Interviewer: The binder covers a mostly helical surface, with a few loop residues, on the restriction system protein Mrr-like N-terminal domain-containing protein from a Crocinitomicaceae bacterium.

The target sequence is: MDSREQLQKSLVCMSLKTFIMSVPKQEDAFYPLLDVLAHGKPMWYENMRKRAKEKHFMHLDSIDLIATHSNGQPLLLNRMGWAKINLCIAGFIRTPARDVVQITEAGLAIWKRGTCGWKDLHATAEWQQKMGSEMPK

The starting binder, a nanobody, is: EVQLVESGGGLVQAGGSLRLSCAASGSIVSISQVGWYRQAPGKQRVVVASIASDGDIDYSNSVKGRFTISRDNAKNTVYLQMNSLKPEDTAVYYCWLLTRSARAYWGQGTQVTVSS

Predicted structure:
């Protein structure tokens, strides 16, 4: 294999790895979801994800069209779904009705800090209470 | 109903290594997160490491770079490789699993003791 062919194969491999790694993870979606909910009013779940994608992940539209989860849903949207579940457990978001989401006072407080990661979720009393209530005695 | 069974704890000298295992069995449904908590004597139970459903991994600052969490989905097993152990790592280590429906399951815990 000549040097040009080997270099070309290496560049293709790096491009695929960069593409896969560029899809945001759940943690990368925590703050964007809170941000689009920061107005404080209830929103439809689908609108929350759409606006988060538009405001914070616009550069990833082609990724949404290509990368899918095993259930057929775009990978980014699926990860936002898991992020919403975990934000609810931590008490930053609530679901006042089916398919409706709303930021809580705790969610607004963390939103004002400008970032939100796993450490913030795990540190909440709501998260620890949830985990403690189901721990064996 | 899900059962979690930890193994691999024990007594080790500072600087040593241990590998914890957590085998999950039962009616396992969509998993949101799996990981490890630890509780030192007289302290609050705290997260050590976790793997989310999308493979996203988080470590506490105190173990980052020394501990590695991994999983083997074929065996329904989660591992915690603990290197460069310190006396401050002495604790009961608990495996935990969180489902999509936000139900948490816990193992019974395994003691890790690091002597100086």
């Amino acid at each position: 294999m000549d040097s040009r062919e080997q270099l070309q194969k290496s560049l293709v491999c790096m491009s695929l790895k960069t593409f896969i790694m560029s899809v945001p993870k759940q943690e990368d979606a925590f703050y964007p979801l809170l941000d689009v909910l920061a107005h404080g009013k209830p929103m439809w779940y689908e609108n929350m994800r759409k606006r988060a994608k538009e405001k914070h992940f616009m550069h990833l539209d082609s990724i949404d069209l290509i990368a899918t989860h095993s259930n057929g849903q775009p990978l980014l949207l699926n990860r936002m779904g898991w992020a919403k579940i975990n934000l609810c457990i931590a008490g930053f978001i609530r679901t006042p009705a089916r398919d409706v989401v709303q930021i809580t006072e705790a969610g607004l407080a963390i939103w004002k800090r400008g970032t939100c990661g796993w450490k913030d979720l795990h540190a909440t009393a709501e998260w620890q209470q949830k985990m403690g209530s189901e721990m064996p005695k | 109903e899900v059962q979690l069974v930890e193994s691999g704890g024990g007594l080790v000298q500072a600087g040593g290594s241990l590998r914890l295992s957590c085998a999950a069995s039962g009616s396992i449904v969509s998993i949101s997160q799996v990981g490890w908590y630890r509780q030192a004597p007289g302290k609050q139970r705290v997260v050590v490491a976790s793997i989310a459903s999308d493979g996203d991994i988080d470590y506490s600052n105190s173990v980052k770079g020394r501990f590695t969490i991994s999983r083997d989905n074929a065996k329904n097993t989660v591992y915690l490789q603990m290197n460069s152990l310190k006396p401050e790592d002495t604790a009961v280590y608990y495996c935990w699993l969180l489902t999509r429906s936000a139900r948490a399951y816990w193992g019974q815990g395994t003691q890790v003791t690091v002597s100086s």

What does that surface offer?

Designer: Numbering each chain sequentially, rather than by an antibody scheme, the target offers hydrophobic side chains such as Trp82, Ile89, Trp118 and Met131, and charged ones such as Lys25, Glu27 and Arg79. The nanobody meets them with all three CDR loops and part of its framework. All structures and binding effects here are computed predictions, not measurements.

Interviewer: What happens with Ser50 to Thr in the binder's CDR2?

Designer: Ser50 only grazes target His122. The candidate scores above the start and becomes the parent, the design that further mutations build on. Thr50 has no steady target contact, but binder Gln33 trades target Trp118 for Trp82 and Asn86, so the benefit may be indirect.

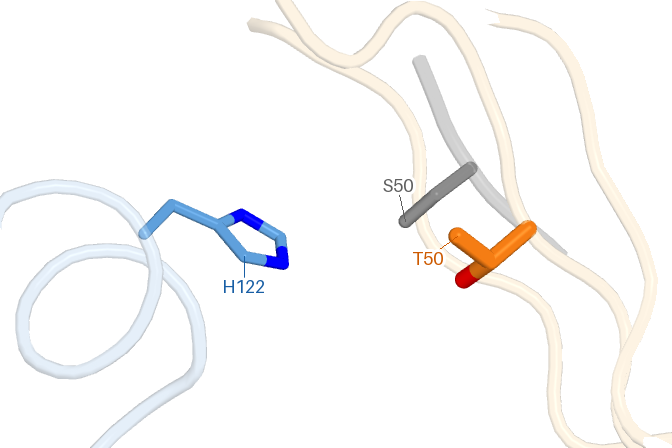
Ser50 to Thr near target His122, with the old side chain gray, the new one orange and target residues blue. Dashes in these pictures mark polar contacts in a single prediction; the text counts only contacts that most of the models share.

Interviewer: And Ala52 to Leu, in the same loop?

Designer: Ala52 just brushes target Gln26. The mutation is predicted to improve binding and is carried forward. Leu52 packs against target Trp82, probably filling space that alanine cannot reach, and binder Asp56 gains a salt bridge to target Arg79.

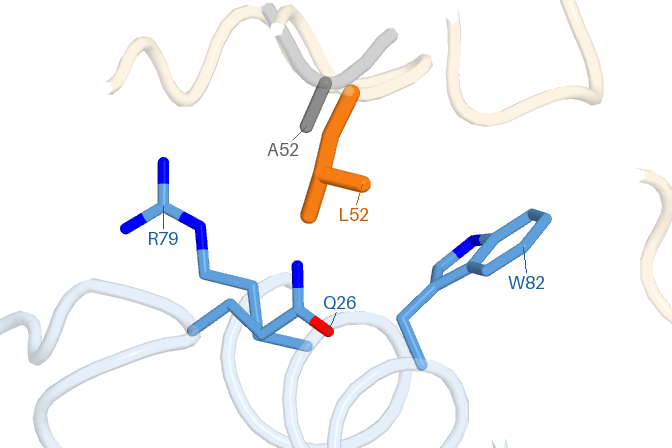
Ala52 to Leu, with target Gln26, Arg79 and Trp82.

Interviewer: What about Arg100 to Pro in CDR3?

Designer: Arg100 hydrogen-bonds to target Asn78 and rests on Trp82. This candidate scores far below the parent. Proline keeps the tryptophan contact but loses the hydrogen bond, and its ring may also constrain the loop unfavorably.

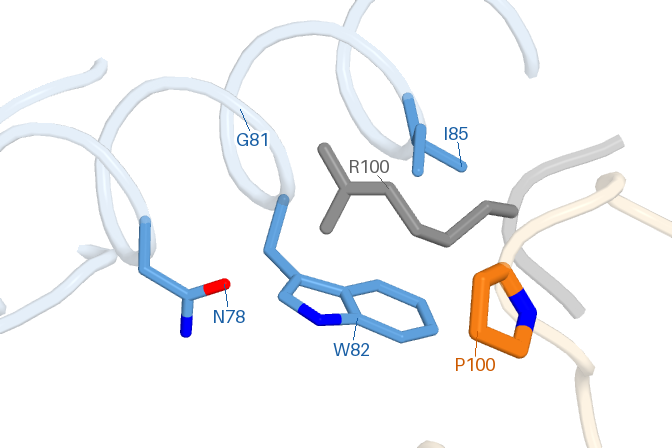
Arg100 to Pro, with target Asn78, Trp82 and Ile85.

Interviewer: How does Gln33 to Glu in CDR1 fare?

Designer: Gln33 hydrogen-bonds to target Gln26 and Asn86 and lies against Trp82. The mutation is expected to reduce affinity sharply. No reliable binding pose emerges, perhaps because glutamate removes a hydrogen-bond donor and puts a charge in a sheltered spot.

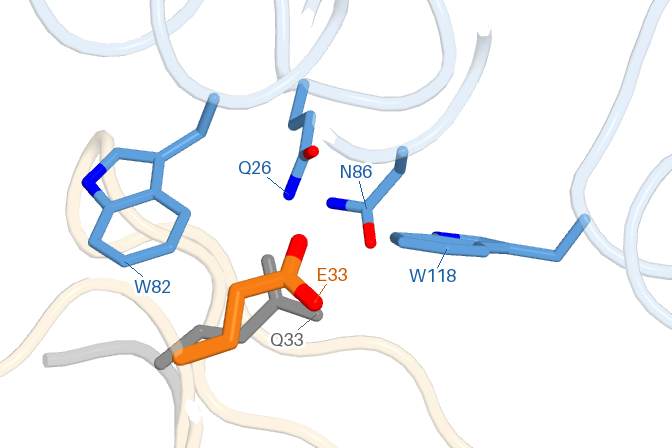
Gln33 to Glu laid onto the parent's pose, with target Gln26, Trp82 and Asn86.

Interviewer: And Ser32 to Glu together with Asp58 to Tyr?

Designer: Ser32 in CDR1 skims target Trp82, while Asp58 in CDR2 sits against target Trp118, near the like-charged Glu27. The pair is far inferior by the score. The binder cannot be placed with confidence, and neither mutation can be blamed alone.

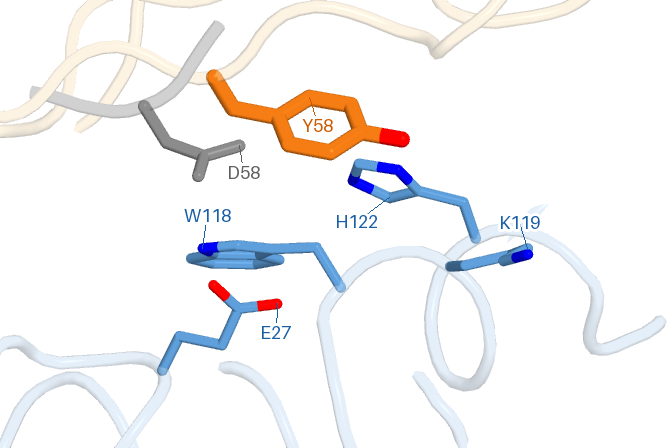
Asp58 to Tyr, with target Glu27, Trp118, Lys119 and His122.

Interviewer: What does Leu98 to Phe do in CDR3?

Designer: Leu98 nestles against target Trp82 and Ile89. The mutation is predicted to impair binding. Phenylalanine keeps those contacts and reaches target Trp127, which loses its hydrogen bond to binder Tyr37. The larger ring may disturb its neighbors.

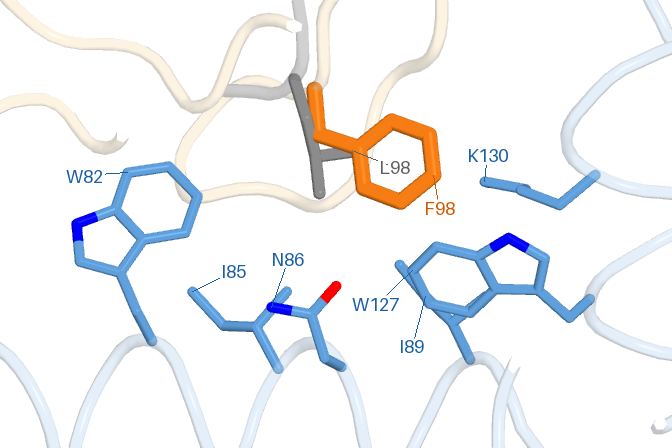
Leu98 to Phe, with target Trp82, Ile89 and Trp127.

Interviewer: And Leu98 to His?

Designer: Replacing that same leucine against target Trp82 and Ile89, the candidate scores below the parent. Histidine keeps Trp82 and hydrogen-bonds to target Asn86, but gives up Ile89. Both results suggest that leucine's aliphatic shape fits better than a ring.

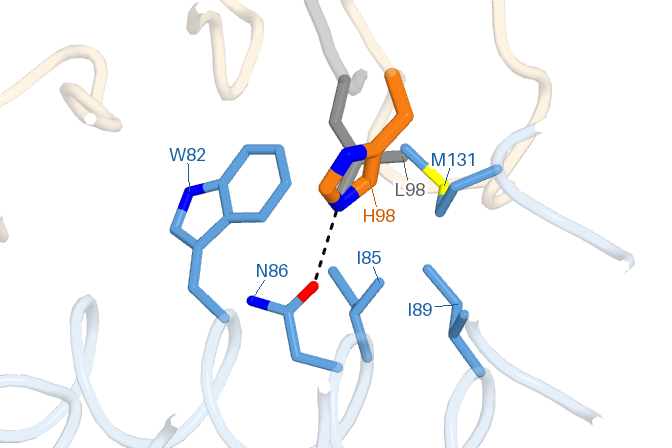
Leu98 to His, with target Trp82, Asn86 and Ile89.

Interviewer: What about Asp54 to Glu plus Asp56 to Glu in CDR2?

Designer: Both aspartates form salt bridges with target Arg79, and Asp56 also pairs with target Lys25. The candidate is inferior by the score. The glutamates still pair with Arg79, but the Lys25 salt bridge goes, and binder Leu52 leaves target Trp82. Extra length at either position may displace the loop.

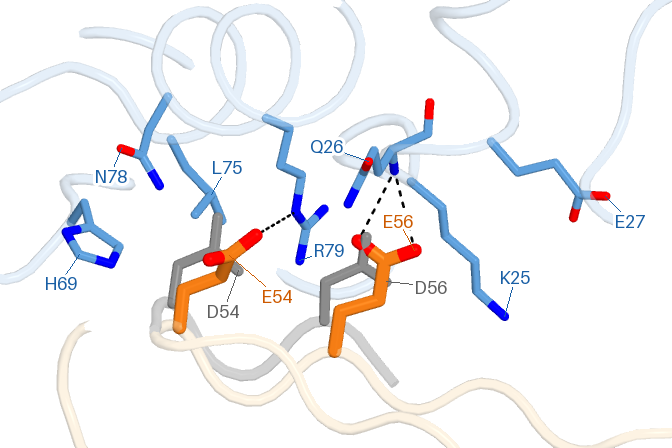
Asp54 to Glu and Asp56 to Glu, with target Lys25, His69, Asn78 and Arg79.

Interviewer: How about Ala102 to Arg in CDR3?

Designer: Ala102 hydrogen-bonds through its backbone to target Lys130. The candidate scores about level with the parent, which stays. Arginine keeps that bond and meets target Cys88, but the nearby positive charge of target Lys84 may cancel any gain.

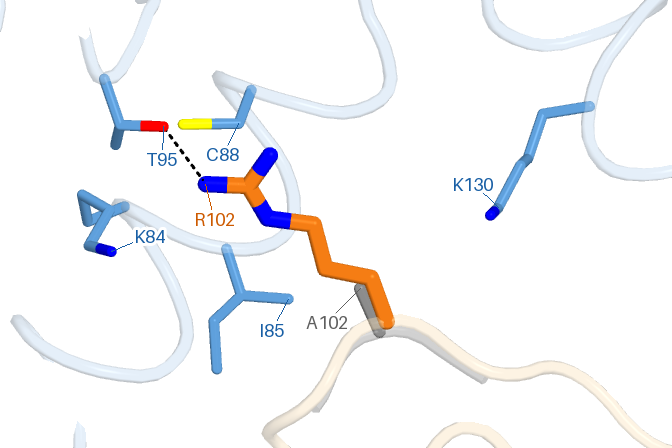
Ala102 to Arg, with target Lys84, Cys88 and Lys130.

Interviewer: And next door, Arg103 to Lys?

Designer: Arg103 hardly reaches target Glu134. Predicted binding is essentially unchanged, so arginine remains. Lysine only brushes target Lys130, which suggests a peripheral position where either positive side chain serves.

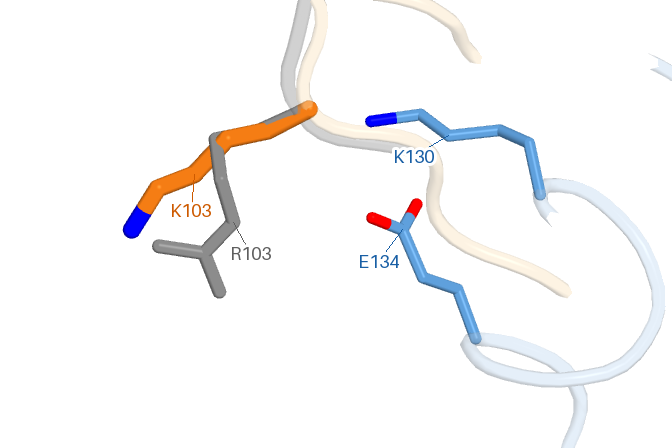
Arg103 to Lys, with target Lys130 and Glu134.

Interviewer: What happens with Gln33 to Phe?

Designer: The glutamine bonds to target Gln26 and Asn86 and touches Trp82. This candidate is comparable by the score and is not adopted. Phenylalanine loses the hydrogen bonds but packs against target Trp82 and Trp118, so aromatic contact plausibly compensates.

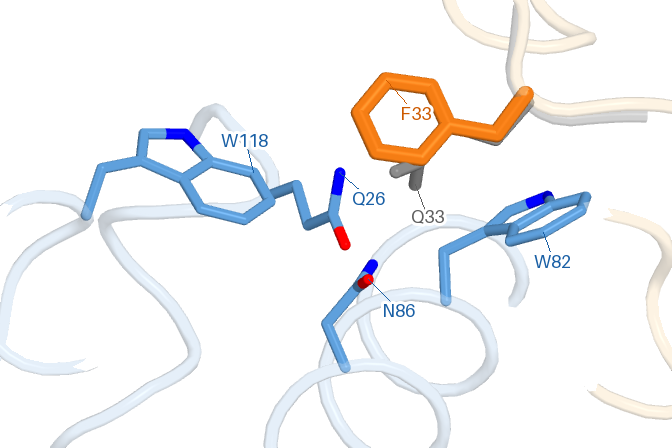
Gln33 to Phe, with target Gln26, Trp82, Asn86 and Trp118.

Interviewer: And Thr99 to Val in CDR3?

Designer: Thr99 has only glancing contact with target Trp82. The mutation is expected to reduce affinity. Valine's contact is just as marginal, and binder Asp56 loses its salt bridge to target Arg79. Since the shapes are similar, threonine's hydroxyl may help organize the loop.

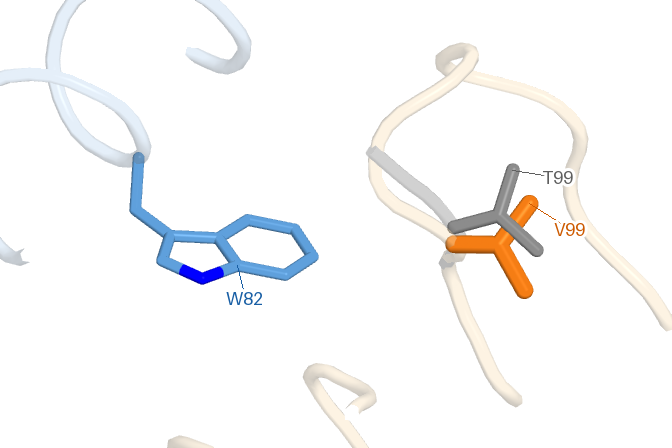
Thr99 to Val, with target Trp82.

Interviewer: What about Ile31 to Val in CDR1?

Designer: Ile31 lies at the fringe of target Trp82. The candidate scores much like the parent, and isoleucine stays. Valine is equally peripheral, so the missing carbon probably matters little.

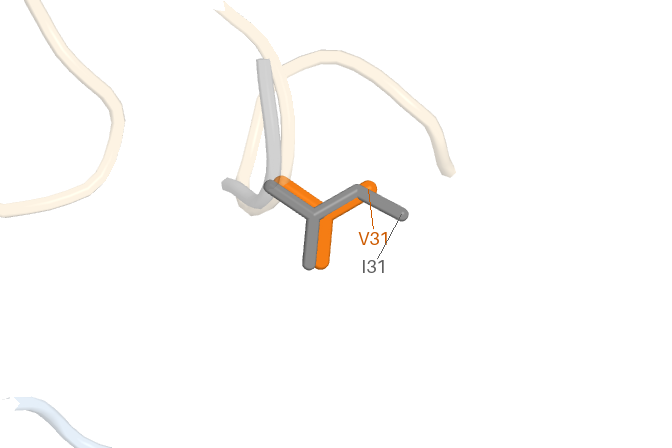
Ile31 to Val, with no target residue close enough to draw.

Interviewer: How does Thr99 to Ile fare?

Designer: Again the threonine only skims target Trp82. This candidate scores far below the parent. Isoleucine also makes little contact, so the interface doesn't explain the size of the drop. Like valine it lacks the hydroxyl, and its added bulk may strain the loop further.

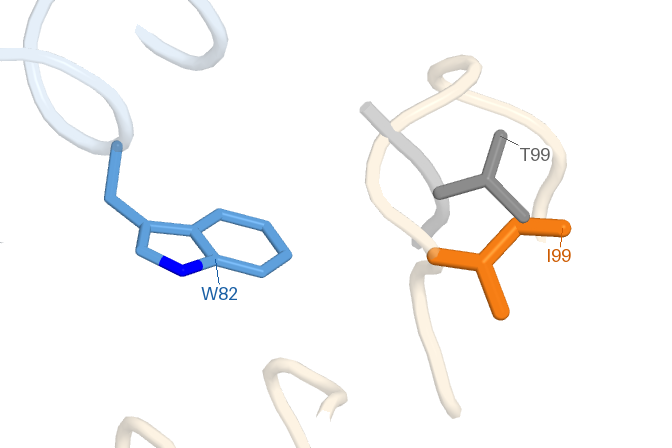
Thr99 to Ile, with target Trp82.

Interviewer: And Gln33 to Leu with Ser53 to Tyr?

Designer: Gln33 engages target Gln26, Asn86 and Trp82, and Ser53 in CDR2 hydrogen-bonds to target His69. Together the mutations are predicted to impair binding severely. The pose is too uncertain to read contacts from. Lost hydrogen bonds or tyrosine's bulk could be responsible, but the effects cannot be separated.

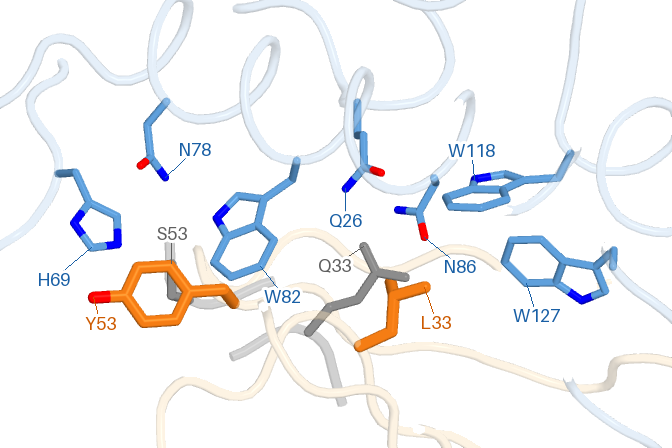
Gln33 to Leu and Ser53 to Tyr, with target Gln26, His69, Trp82 and Asn86.

Interviewer: What about Gln33 to Met?

Designer: It replaces the same amide linking target Gln26 and Asn86. The candidate is far inferior by the score and has no dependable pose. Methionine presumably offers neither glutamine's hydrogen bonds nor phenylalanine's flat packing surface.

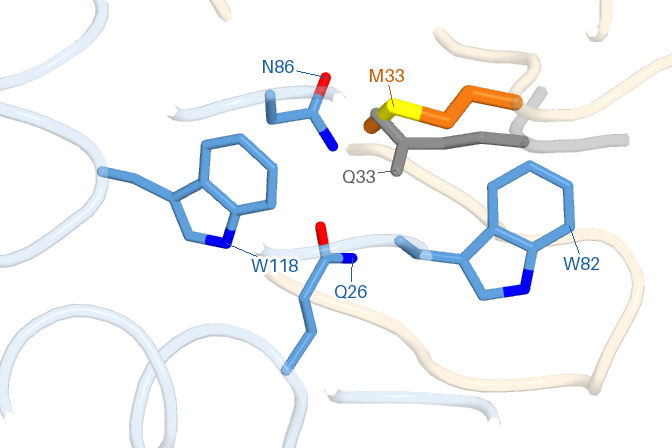
Gln33 to Met, with target Gln26, Trp82, Asn86 and Trp118.

Interviewer: And Ser53 to Asp with Asp54 to Glu?

Designer: Ser53 bonds to target His69, while Asp54 touches target His69 and Leu75 and pairs with Arg79. The combination is expected to enhance affinity and becomes the parent. Asp53 takes over the salt bridge, Glu54 only grazes target Met21, and binder Leu52 now packs against target Arg79 too. The loop may fit around that arginine better, though neither mutation earns the credit alone.

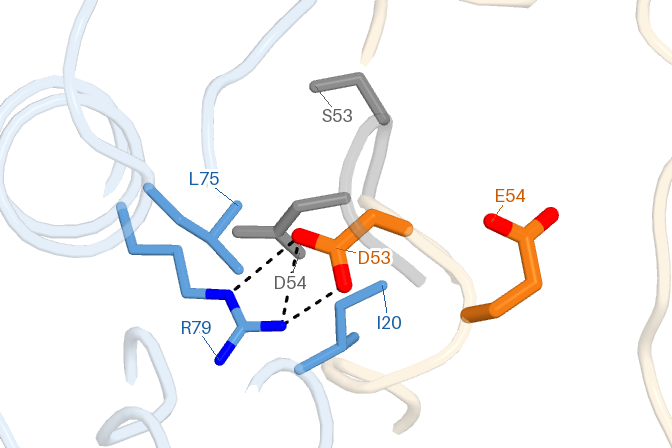
Ser53 to Asp and Asp54 to Glu, with the old binder laid onto the new pose beside target Ile20, Leu75 and Arg79.

Interviewer: What does Glu54 to Ser do?

Designer: Glu54 makes only that faint contact with target Met21. The candidate scores far below the parent. The pose shifts, Ser54 settles against target His69, and binder Asp53 leaves its salt bridge with target Arg79 for Asn78 and Trp82. An acid at position 54 may help orient the loop even with little direct contact.

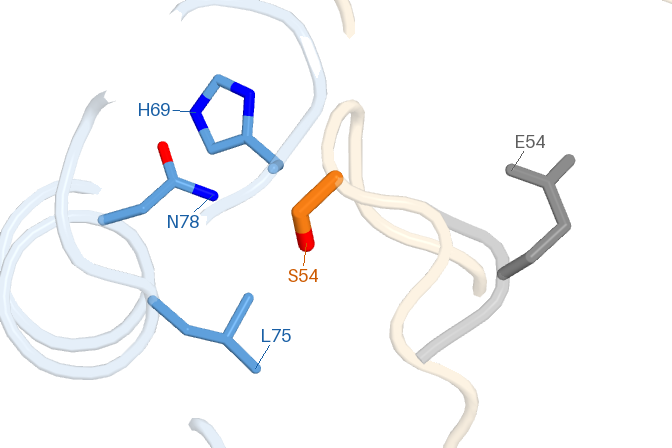
Glu54 to Ser, with the old binder laid onto the new pose beside target His69, Leu75 and Asn78.

Interviewer: Which design comes out best overall?

Designer: The one carrying Ser50 to Thr, Ala52 to Leu, Ser53 to Asp and Asp54 to Glu. It scores far above the start, and its interface is predicted with confidence.

Its sequence is: EVQLVESGGGLVQAGGSLRLSCAASGSIVSISQVGWYRQAPGKQRVVVATILDEGDIDYSNSVKGRFTISRDNAKNTVYLQMNSLKPEDTAVYYCWLLTRSARAYWGQGTQVTVSS

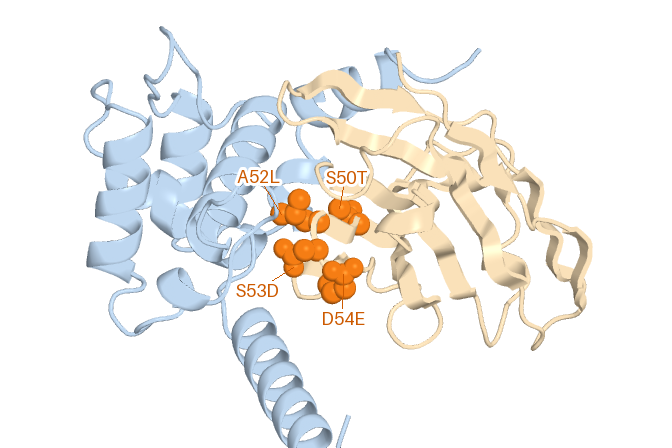
The final complex, with the target pale blue, the binder pale orange and side chains that differ from the start as orange spheres.

Interviewer: So what does this target want from a binder?

Designer: The predictions favor surrounding target Trp82 with leucines at binder positions 52 and 98, arginine at 100 and a hydrogen-bonding glutamine at 33, where phenylalanine is also tolerated. They favor an acidic CDR2, with Asp53 and Asp56 facing target Arg79 and Glu54 alongside, and threonines at 50 and 99 despite their scant contact. Binder Tyr37, Arg45, Val47, Tyr94 and Trp106 supply framework contacts, largely around target Met135, though no mutation tests them.

The predictions disfavor glutamate or methionine at binder position 33, serine at 54, phenylalanine or histidine at 98, valine or isoleucine at 99, and proline at 100. They also caution against judging a mutation by its own contacts, since a new one can come at a neighbor's expense.